# Mutational analysis of a nanobody directed at an ArnR1-like winged helix-turn-helix protein

Target sequence: MERQRFDFLNLSVRGLVVLLMTKKKGYICTQDVRKLYSLHKRSKRSAGFLVNMVENGHLKRVARDRYVLTPKAELAIDLLMKRLQLLTQQEIDGKVPQMVTV

Starting nanobody (VHH) sequence: QVQLQESGGGLVQAGGSLRLSCAASGTISNIFGEGWYRQAPGKEREFVATIILYVFENYADSVKGRFTISRDNAKNTVYLQMNSLKPEDTAVYYCAVLLMGPGARAYWGQGTQVTVSS

The target is an ArnR1-like winged helix-turn-helix domain-containing protein from Candidatus Marsarchaeota group 2, possibly a single domain of it. The site is largely helical. One stretch presents Val13, Leu16, Val17, Leu20 and Met21, followed by Lys23 and Lys24, while another runs from Leu80, Met81 and Leu84 to Thr88, Glu91 and Ile92.

In the starting complex, the binder's CDR2 covers much of the first stretch, its CDR1 residue Phe32 spans the two, and its framework residues Tyr37 and Trp108 rest on target Thr88. Numbering is sequential along each chain and follows no antibody scheme.

All structures and outcomes here are computed predictions, and none has been tested by experiment. Each design is made from, and compared with, the best design so far, called the template.

## 1. L98A+Y107G

With L98A+Y107G in CDR3, predicted binding is greatly reduced. In the template, binder Tyr107 lies against target Met99, whereas binder Leu98 has no consistent partner. The mutant cannot be placed on the target with confidence, so its contacts are unknown. Removing two large side chains may deprive the loop of support, but their effects cannot be separated. The starting sequence remains the template.

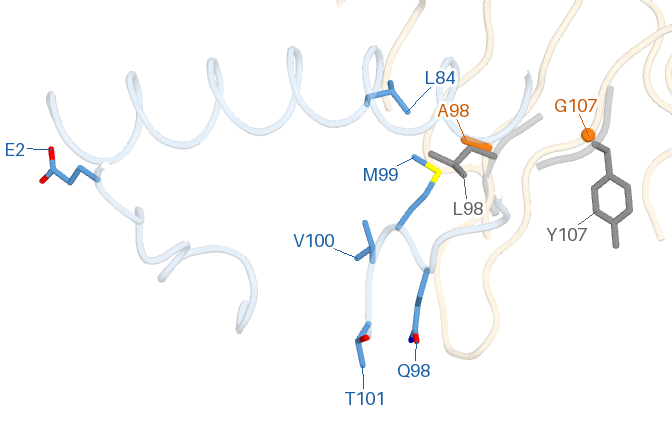
L98A+Y107G is shown with target Leu84, Gln98 and Met99 among others, with old side chains in gray, new ones in orange and target residues in blue. The close-ups each come from a single predicted structure, whose polar contacts are dashed; some don't hold up in repeat predictions, and the text doesn't count them.

## 2. A106N

The CDR3 mutation A106N improves the modelled interface. Alanine only grazes target Val96 and Pro97, but asparagine packs against target Glu91 and forms both side-chain and backbone hydrogen bonds with it. The pose shifts, and binder Tyr107 leaves target Met99. An amide can donate a hydrogen bond to a carboxylate, which plausibly outweighs that loss. This design becomes the template.

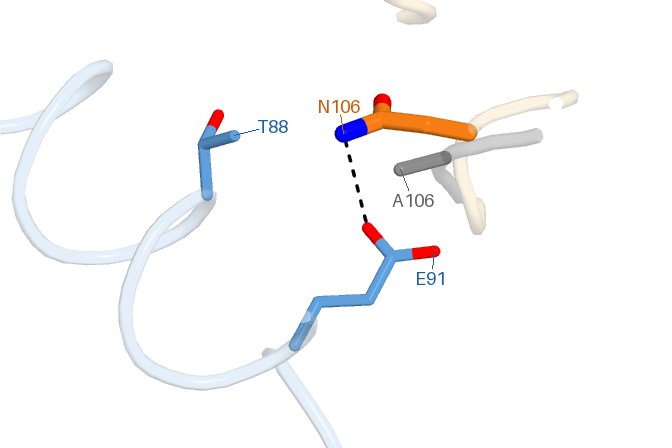
A106N is shown with target Thr88 and Glu91.

## 3. F56Y+M100L

Predicted binding is improved by F56Y+M100L. In CDR2, Tyr56 keeps the phenylalanine's contacts with target Leu20 and Lys23 and exchanges Met81 for Lys24. In CDR3, Met100 lay on target Val13, whereas Leu100 meets target Leu80, Arg83 and Leu84. Binder Asn106 also gains a hydrogen bond to target Thr88.

Tyrosine may suit the boundary between hydrophobic surface and lysines, and leucine the leucine-rich helix, but neither mutation can be credited alone. Both pass into the new template.

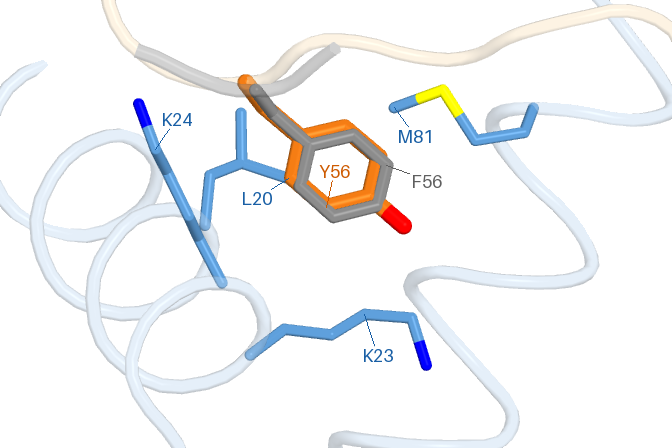
F56Y is shown with target Leu20, Lys23, Lys24 and Met81.

## 4. F32I

The modelled interface deteriorates with F32I in CDR1. The phenylalanine reaches target Phe6, Leu80, Met81 and Leu84, of which isoleucine retains only Leu84. Binder Tyr56 also trades target Lys24 for Met81. Hydrophobicity alone seems insufficient here, since the shorter, branched side chain does not span the surface covered by the ring. Phe32 is kept.

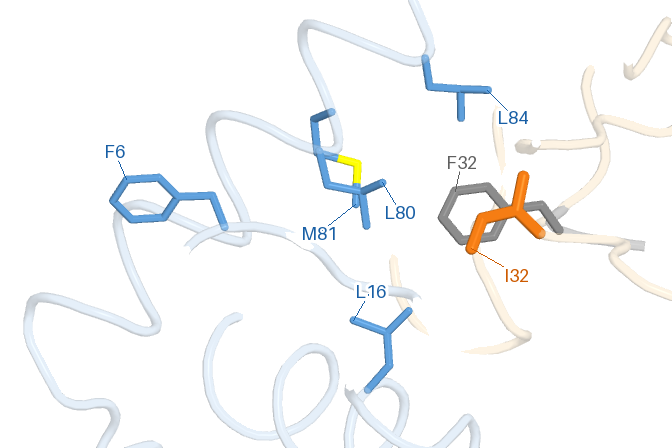
F32I is shown among target Phe6, Leu16, Leu80, Met81 and Leu84.

## 5. V55A

V55A, in CDR2, sharply reduces predicted binding. The backbone hydrogen bond to target Lys24 survives, but the valine's packing against target Val17 is lost and the pose shifts. Binder Ile52 gains target Leu84, while binder Tyr56 loses target Lys24 and binder Leu100 loses target Arg83 and Leu84. The valine's methyl groups probably help to seat CDR2, and the template retains them.

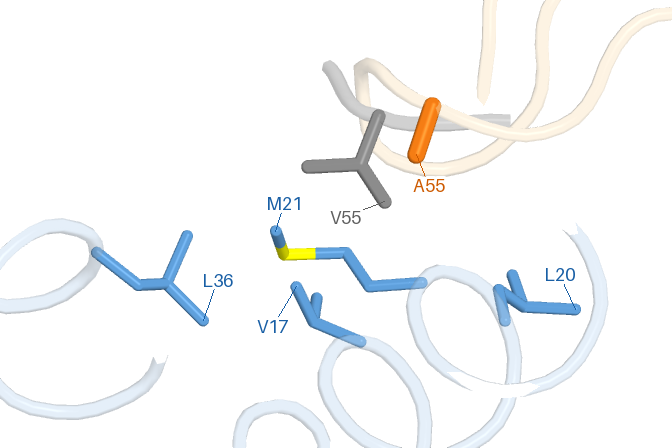
V55A is shown with target Val17, Leu20, Met21 and Leu36.

## 6. I52V+N106E

When I52V+N106E alters CDR2 and CDR3 together, the modelled interface deteriorates severely. Binder Val52 keeps target Leu20 but loses Met81. Binder Glu106 rests on target Leu87, without the asparagine's hydrogen bonds to Thr88 and Glu91. In the shifted pose, binder Phe32 exchanges target Phe6 for Leu16, and binder Tyr37 leaves target Ile92 for Leu87 and the backbone of Leu84.

Repulsion between the new carboxylate and target Glu91 is a plausible cause, although the shorter residue 52 may contribute. Neither mutation is kept.

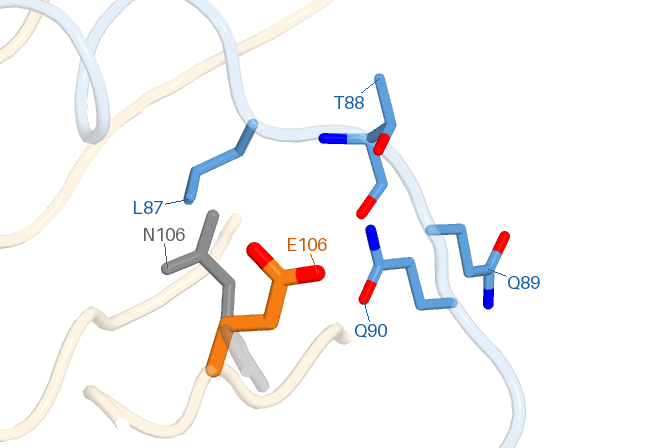
N106E is shown with target Leu87, Thr88, Gln89 and Gln90, with the old binder laid onto the new pose.

## 7. I52V+N106I

Predicted binding is reduced with I52V+N106I. Binder Val52 here retains both target Leu20 and Met81. Binder Ile106 lies against target Thr88 and Glu91, but its hydrocarbon side chain cannot form hydrogen bonds. Binder Leu98 and Leu100 also lose target Leu84, and the template stands.

Because designs 6 and 7 differ only at position 106, the milder loss suggests that a nonpolar residue is less harmful there than a negative charge.

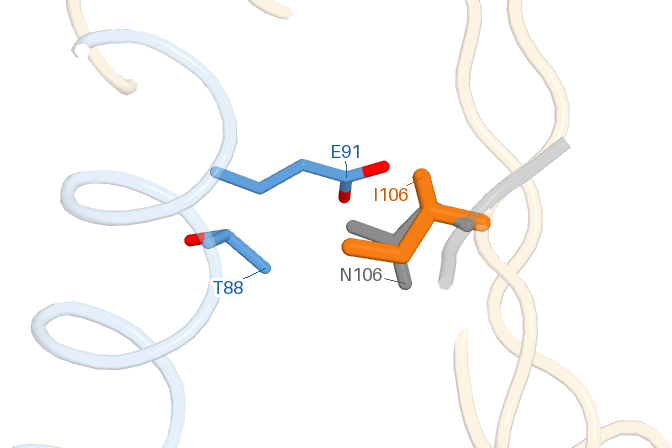
N106I is shown beside target Thr88 and Glu91.

## 8. N106A

The reversion N106A reduces predicted binding. Alanine makes only marginal contact with target Glu91, and the hydrogen bonds to that residue and Thr88 disappear. As the pose shifts, binder Tyr56 and Asn58 gain target Met81, but binder Tyr37 and Leu98 lose target Ile92 and Leu84, respectively. This single mutation agrees with design 2 in pointing to the value of the amide, and Asn106 stays.

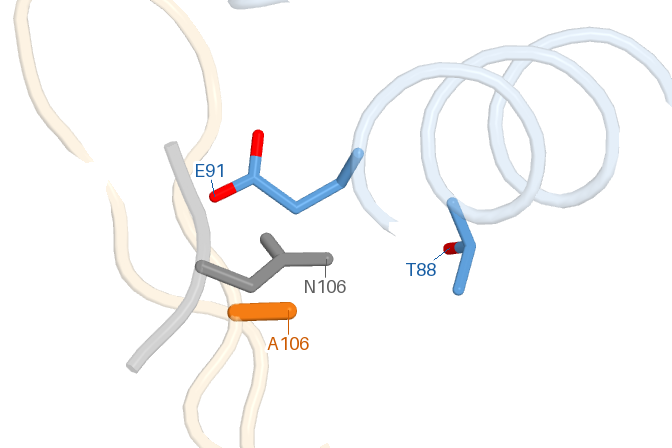
N106A is shown with target Thr88 and Glu91.

## 9. L53I+N106T

L53I+N106T produces a large fall in predicted binding. In the template, Leu53 of CDR2 covers target Leu16, Val17 and Leu20, while binder Asn106 bonds to target Thr88 and Glu91. No reliable pose emerges for the mutant, so its contacts cannot explain the result. Both new side chains branch at the β-carbon and may fit poorly, but the loss cannot be assigned to either. The pair is discarded.

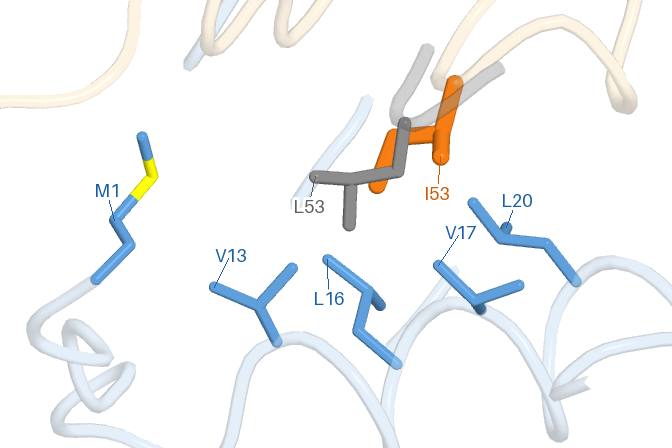
L53I is shown with target Met1, Val13, Leu16, Val17 and Leu20.

## 10. Y54K

The modelled interface improves with Y54K in CDR2. Tyrosine rests against target Met1, whereas lysine has no persistent target contact. Elsewhere, binder Phe32 gains target Leu16. The contacts explain this only in part: lysine is well suited to solvent, and removing the ring may let nearby hydrophobic residues settle more favorably. Y54K joins A106N+F56Y+M100L in the template.

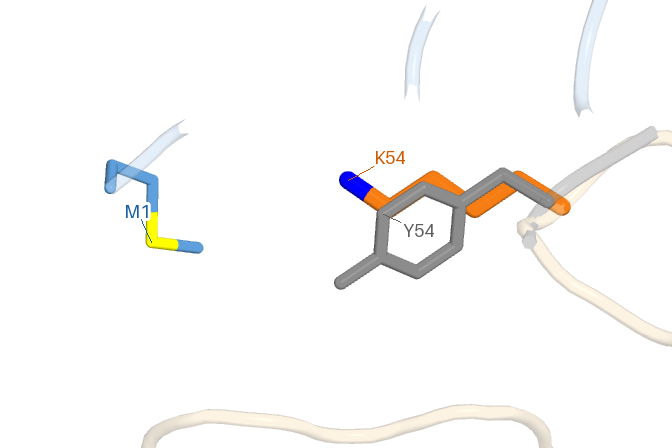
Y54K is shown with target Met1.

## 11. G101L

With G101L in CDR3, predicted binding is reduced. Glycine just brushes target Leu87, and leucine finds no stable partner. The pose moves, separating binder Leu100 from target Leu80 and Leu84 and breaking the hydrogen bond between binder Asn106 and target Thr88. Glycine may permit a loop conformation that positions these residues, and it is retained.

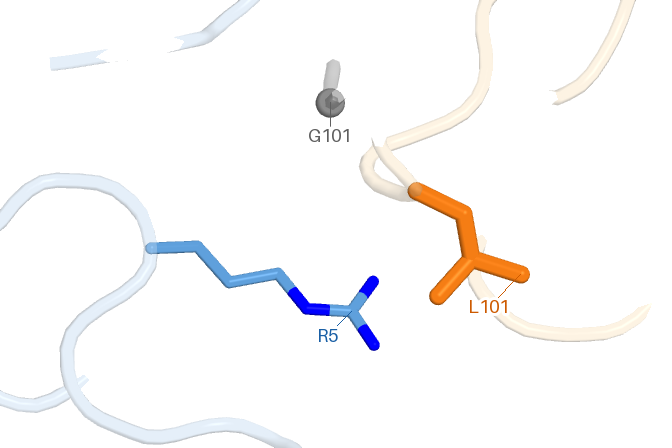
G101L is shown with target Arg5, with the old binder laid onto the new pose.

## 12. I52V

I52V on its own reduces predicted binding. Like isoleucine, the valine in CDR2 touches target Leu20 and Met81, so the local contacts offer no explanation. The pose nevertheless shifts, with binder Leu100 losing target Leu80 and Leu84 and binder Asn106 losing its bond to target Thr88. The extra methyl group may help set the binder's orientation, and its absence could also have contributed in designs 6 and 7. Ile52 remains.

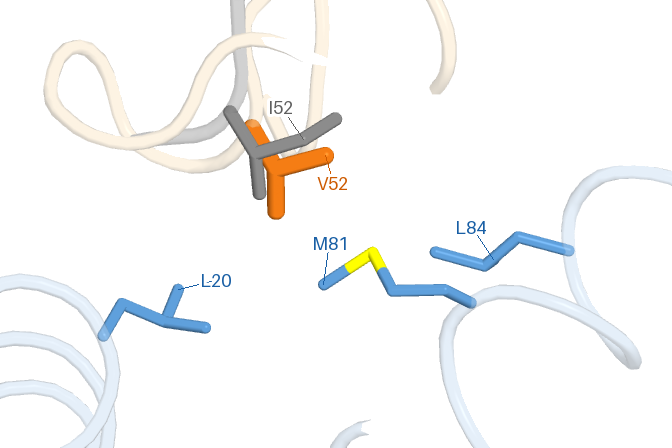
I52V is shown with target Leu20, Met81 and Leu84.

## 13. F32I+P102R

The combination F32I+P102R causes the modelled interface to deteriorate. Binder Phe32 packs against target Leu16, Leu80 and Leu84, whereas Ile32 scarcely reaches Leu16 and Leu84. In CDR3, Pro102 has no lasting contact, and arginine merely skims target Thr101. The altered pose also separates binder Tyr37 from target Ile92, and binder Leu100 from target Leu80 and Leu84. Design 4 suggests that F32I could account for the loss, leaving the effect of P102R unresolved. Neither is adopted.

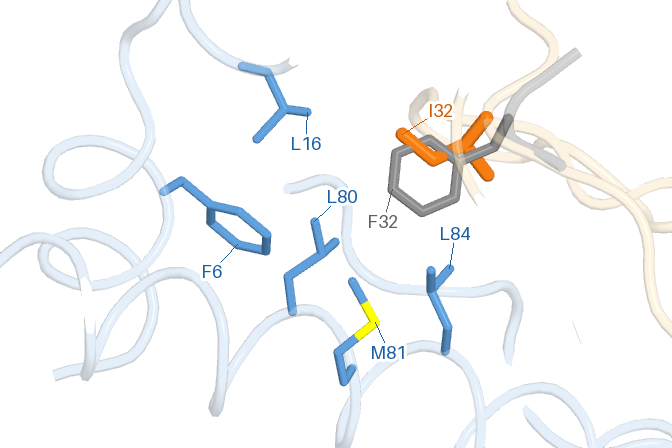
F32I is shown with target Phe6, Leu16, Leu80, Met81 and Leu84.

## 14. L53F

Predicted binding is greatly reduced by L53F in CDR2. The ring keeps target Leu16 and Val17 but reaches Val13 in place of Leu20. The binder shifts, so that its Phe32 loses target Leu16 and its Leu100 loses target Leu80 and Leu84. A rigid aromatic group is probably too bulky for the space that leucine occupies, and the template is unaltered.

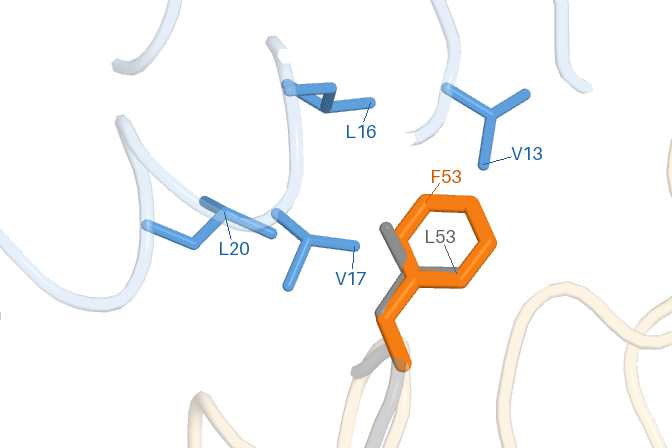
L53F is shown against target Val13, Leu16, Val17 and Leu20.

## 15. E57S

With E57S in CDR2, the modelled interface deteriorates sharply. Glutamate forms a salt bridge with target Lys24, whereas the short, neutral serine makes no regular contact. Binder Leu98 and Leu100 lose target Leu84, and the latter also loses target Leu80. The charge pair appears to anchor CDR2 at the edge of the hydrophobic patch, and Glu57 is kept.

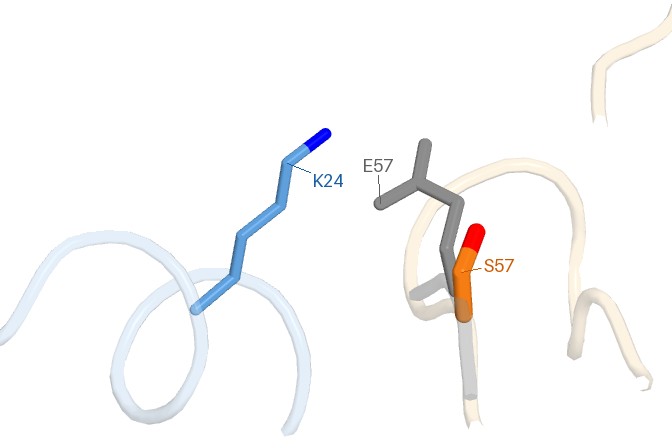
E57S is shown with target Lys24.

## 16. L53I

As a single mutation, L53I strongly reduces predicted binding. Isoleucine contacts target Leu16, Val17 and Leu20 just as leucine does, yet the pose shifts and binder Val55 loses target Val17. Since the two residues are isomers, shape is the likely cause: branching next to the backbone may disturb CDR2. This mutation might likewise explain design 9, although that used an earlier template. Leu53 stays.

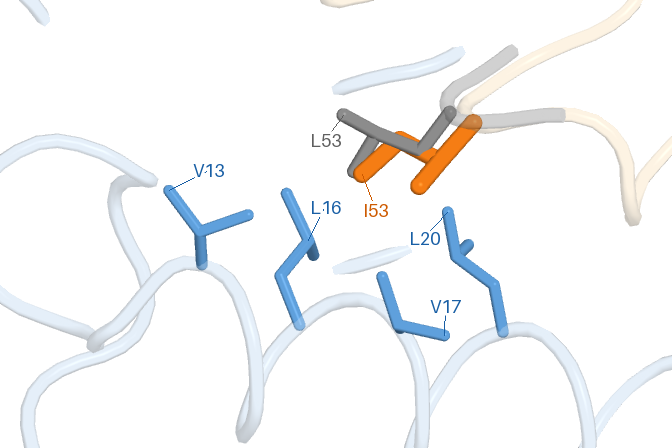
L53I is shown with target Val13, Leu16, Val17 and Leu20.

## 17. L53M

L53M leaves predicted binding essentially unchanged. Methionine holds target Val17 and Leu20 while giving up Leu16, and no contacts change elsewhere. Its flexible, unbranched chain can presumably adapt to a space that suits neither phenylalanine nor isoleucine. With no clear gain, the template keeps leucine.

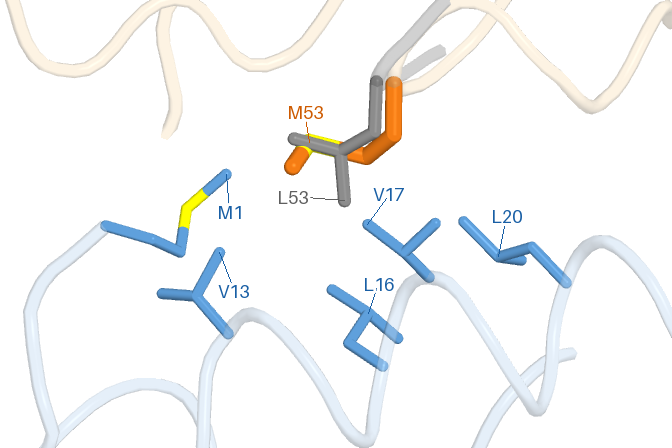
L53M is shown with target Met1, Val13, Leu16, Val17 and Leu20.

## 18. T50H

The CDR2 mutation T50H reduces predicted binding. Threonine has no sustained target contact, and histidine only lightly touches target Met81. In the displaced pose, binder Phe32 and Leu100 lose target Leu80, and binder Leu98 loses target Leu84. The larger ring seems to disturb existing packing while adding little of its own, and it is not carried forward.

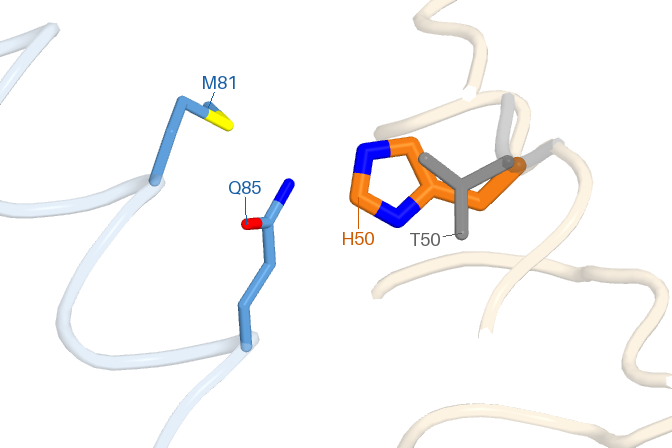
T50H is shown with target Met81 and Gln85.

## The final design and the requirements of the site

Design 10, carrying Y54K+F56Y+M100L+A106N, is the best overall. Its predicted binding is greatly improved over the start, although the interface is modelled with only moderate confidence.

Final sequence: QVQLQESGGGLVQAGGSLRLSCAASGTISNIFGEGWYRQAPGKEREFVATIILKVYENYADSVKGRFTISRDNAKNTVYLQMNSLKPEDTAVYYCAVLLLGPGARNYWGQGTQVTVSS

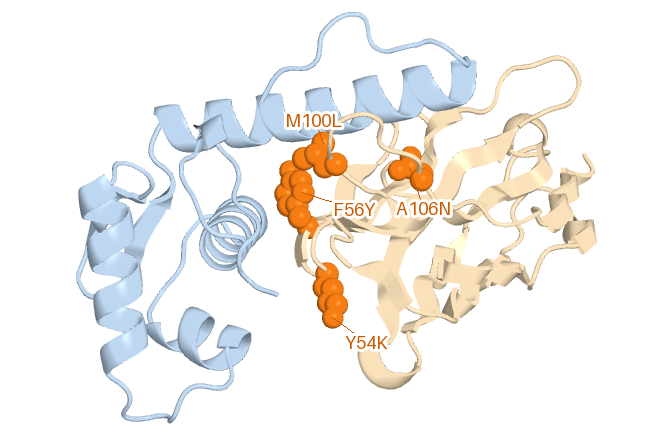
The final complex is shown with the target in pale blue, the binder in pale orange and the side chains of Y54K+F56Y+M100L+A106N as orange spheres.

The predictions favor closely fitted hydrophobic side chains over the target patch formed by Leu16, Val17, Leu20, Leu80, Met81 and Leu84. On the binder, this means phenylalanine at 32, isoleucine at 52, leucine or methionine at 53 and valine at 55. Binder Tyr56 and Leu100 are favored as a pair, with their separate contributions unknown.

At the margins, the predictions favor polar complementarity: binder Glu57 opposite target Lys24, and the neutral amide of binder Asn106 beside target Thr88 and Glu91, near the framework packing of binder Tyr37 and Trp108. Binder position 54 fares better with lysine than tyrosine despite lacking a stable contact.

The models disfavor smaller side chains at binder positions 32, 52 and 55, an aromatic or β-branched residue at 53, added bulk at 50 or 101, and loss of the charge at 57 or the amide at 106, where an acidic replacement appears especially costly.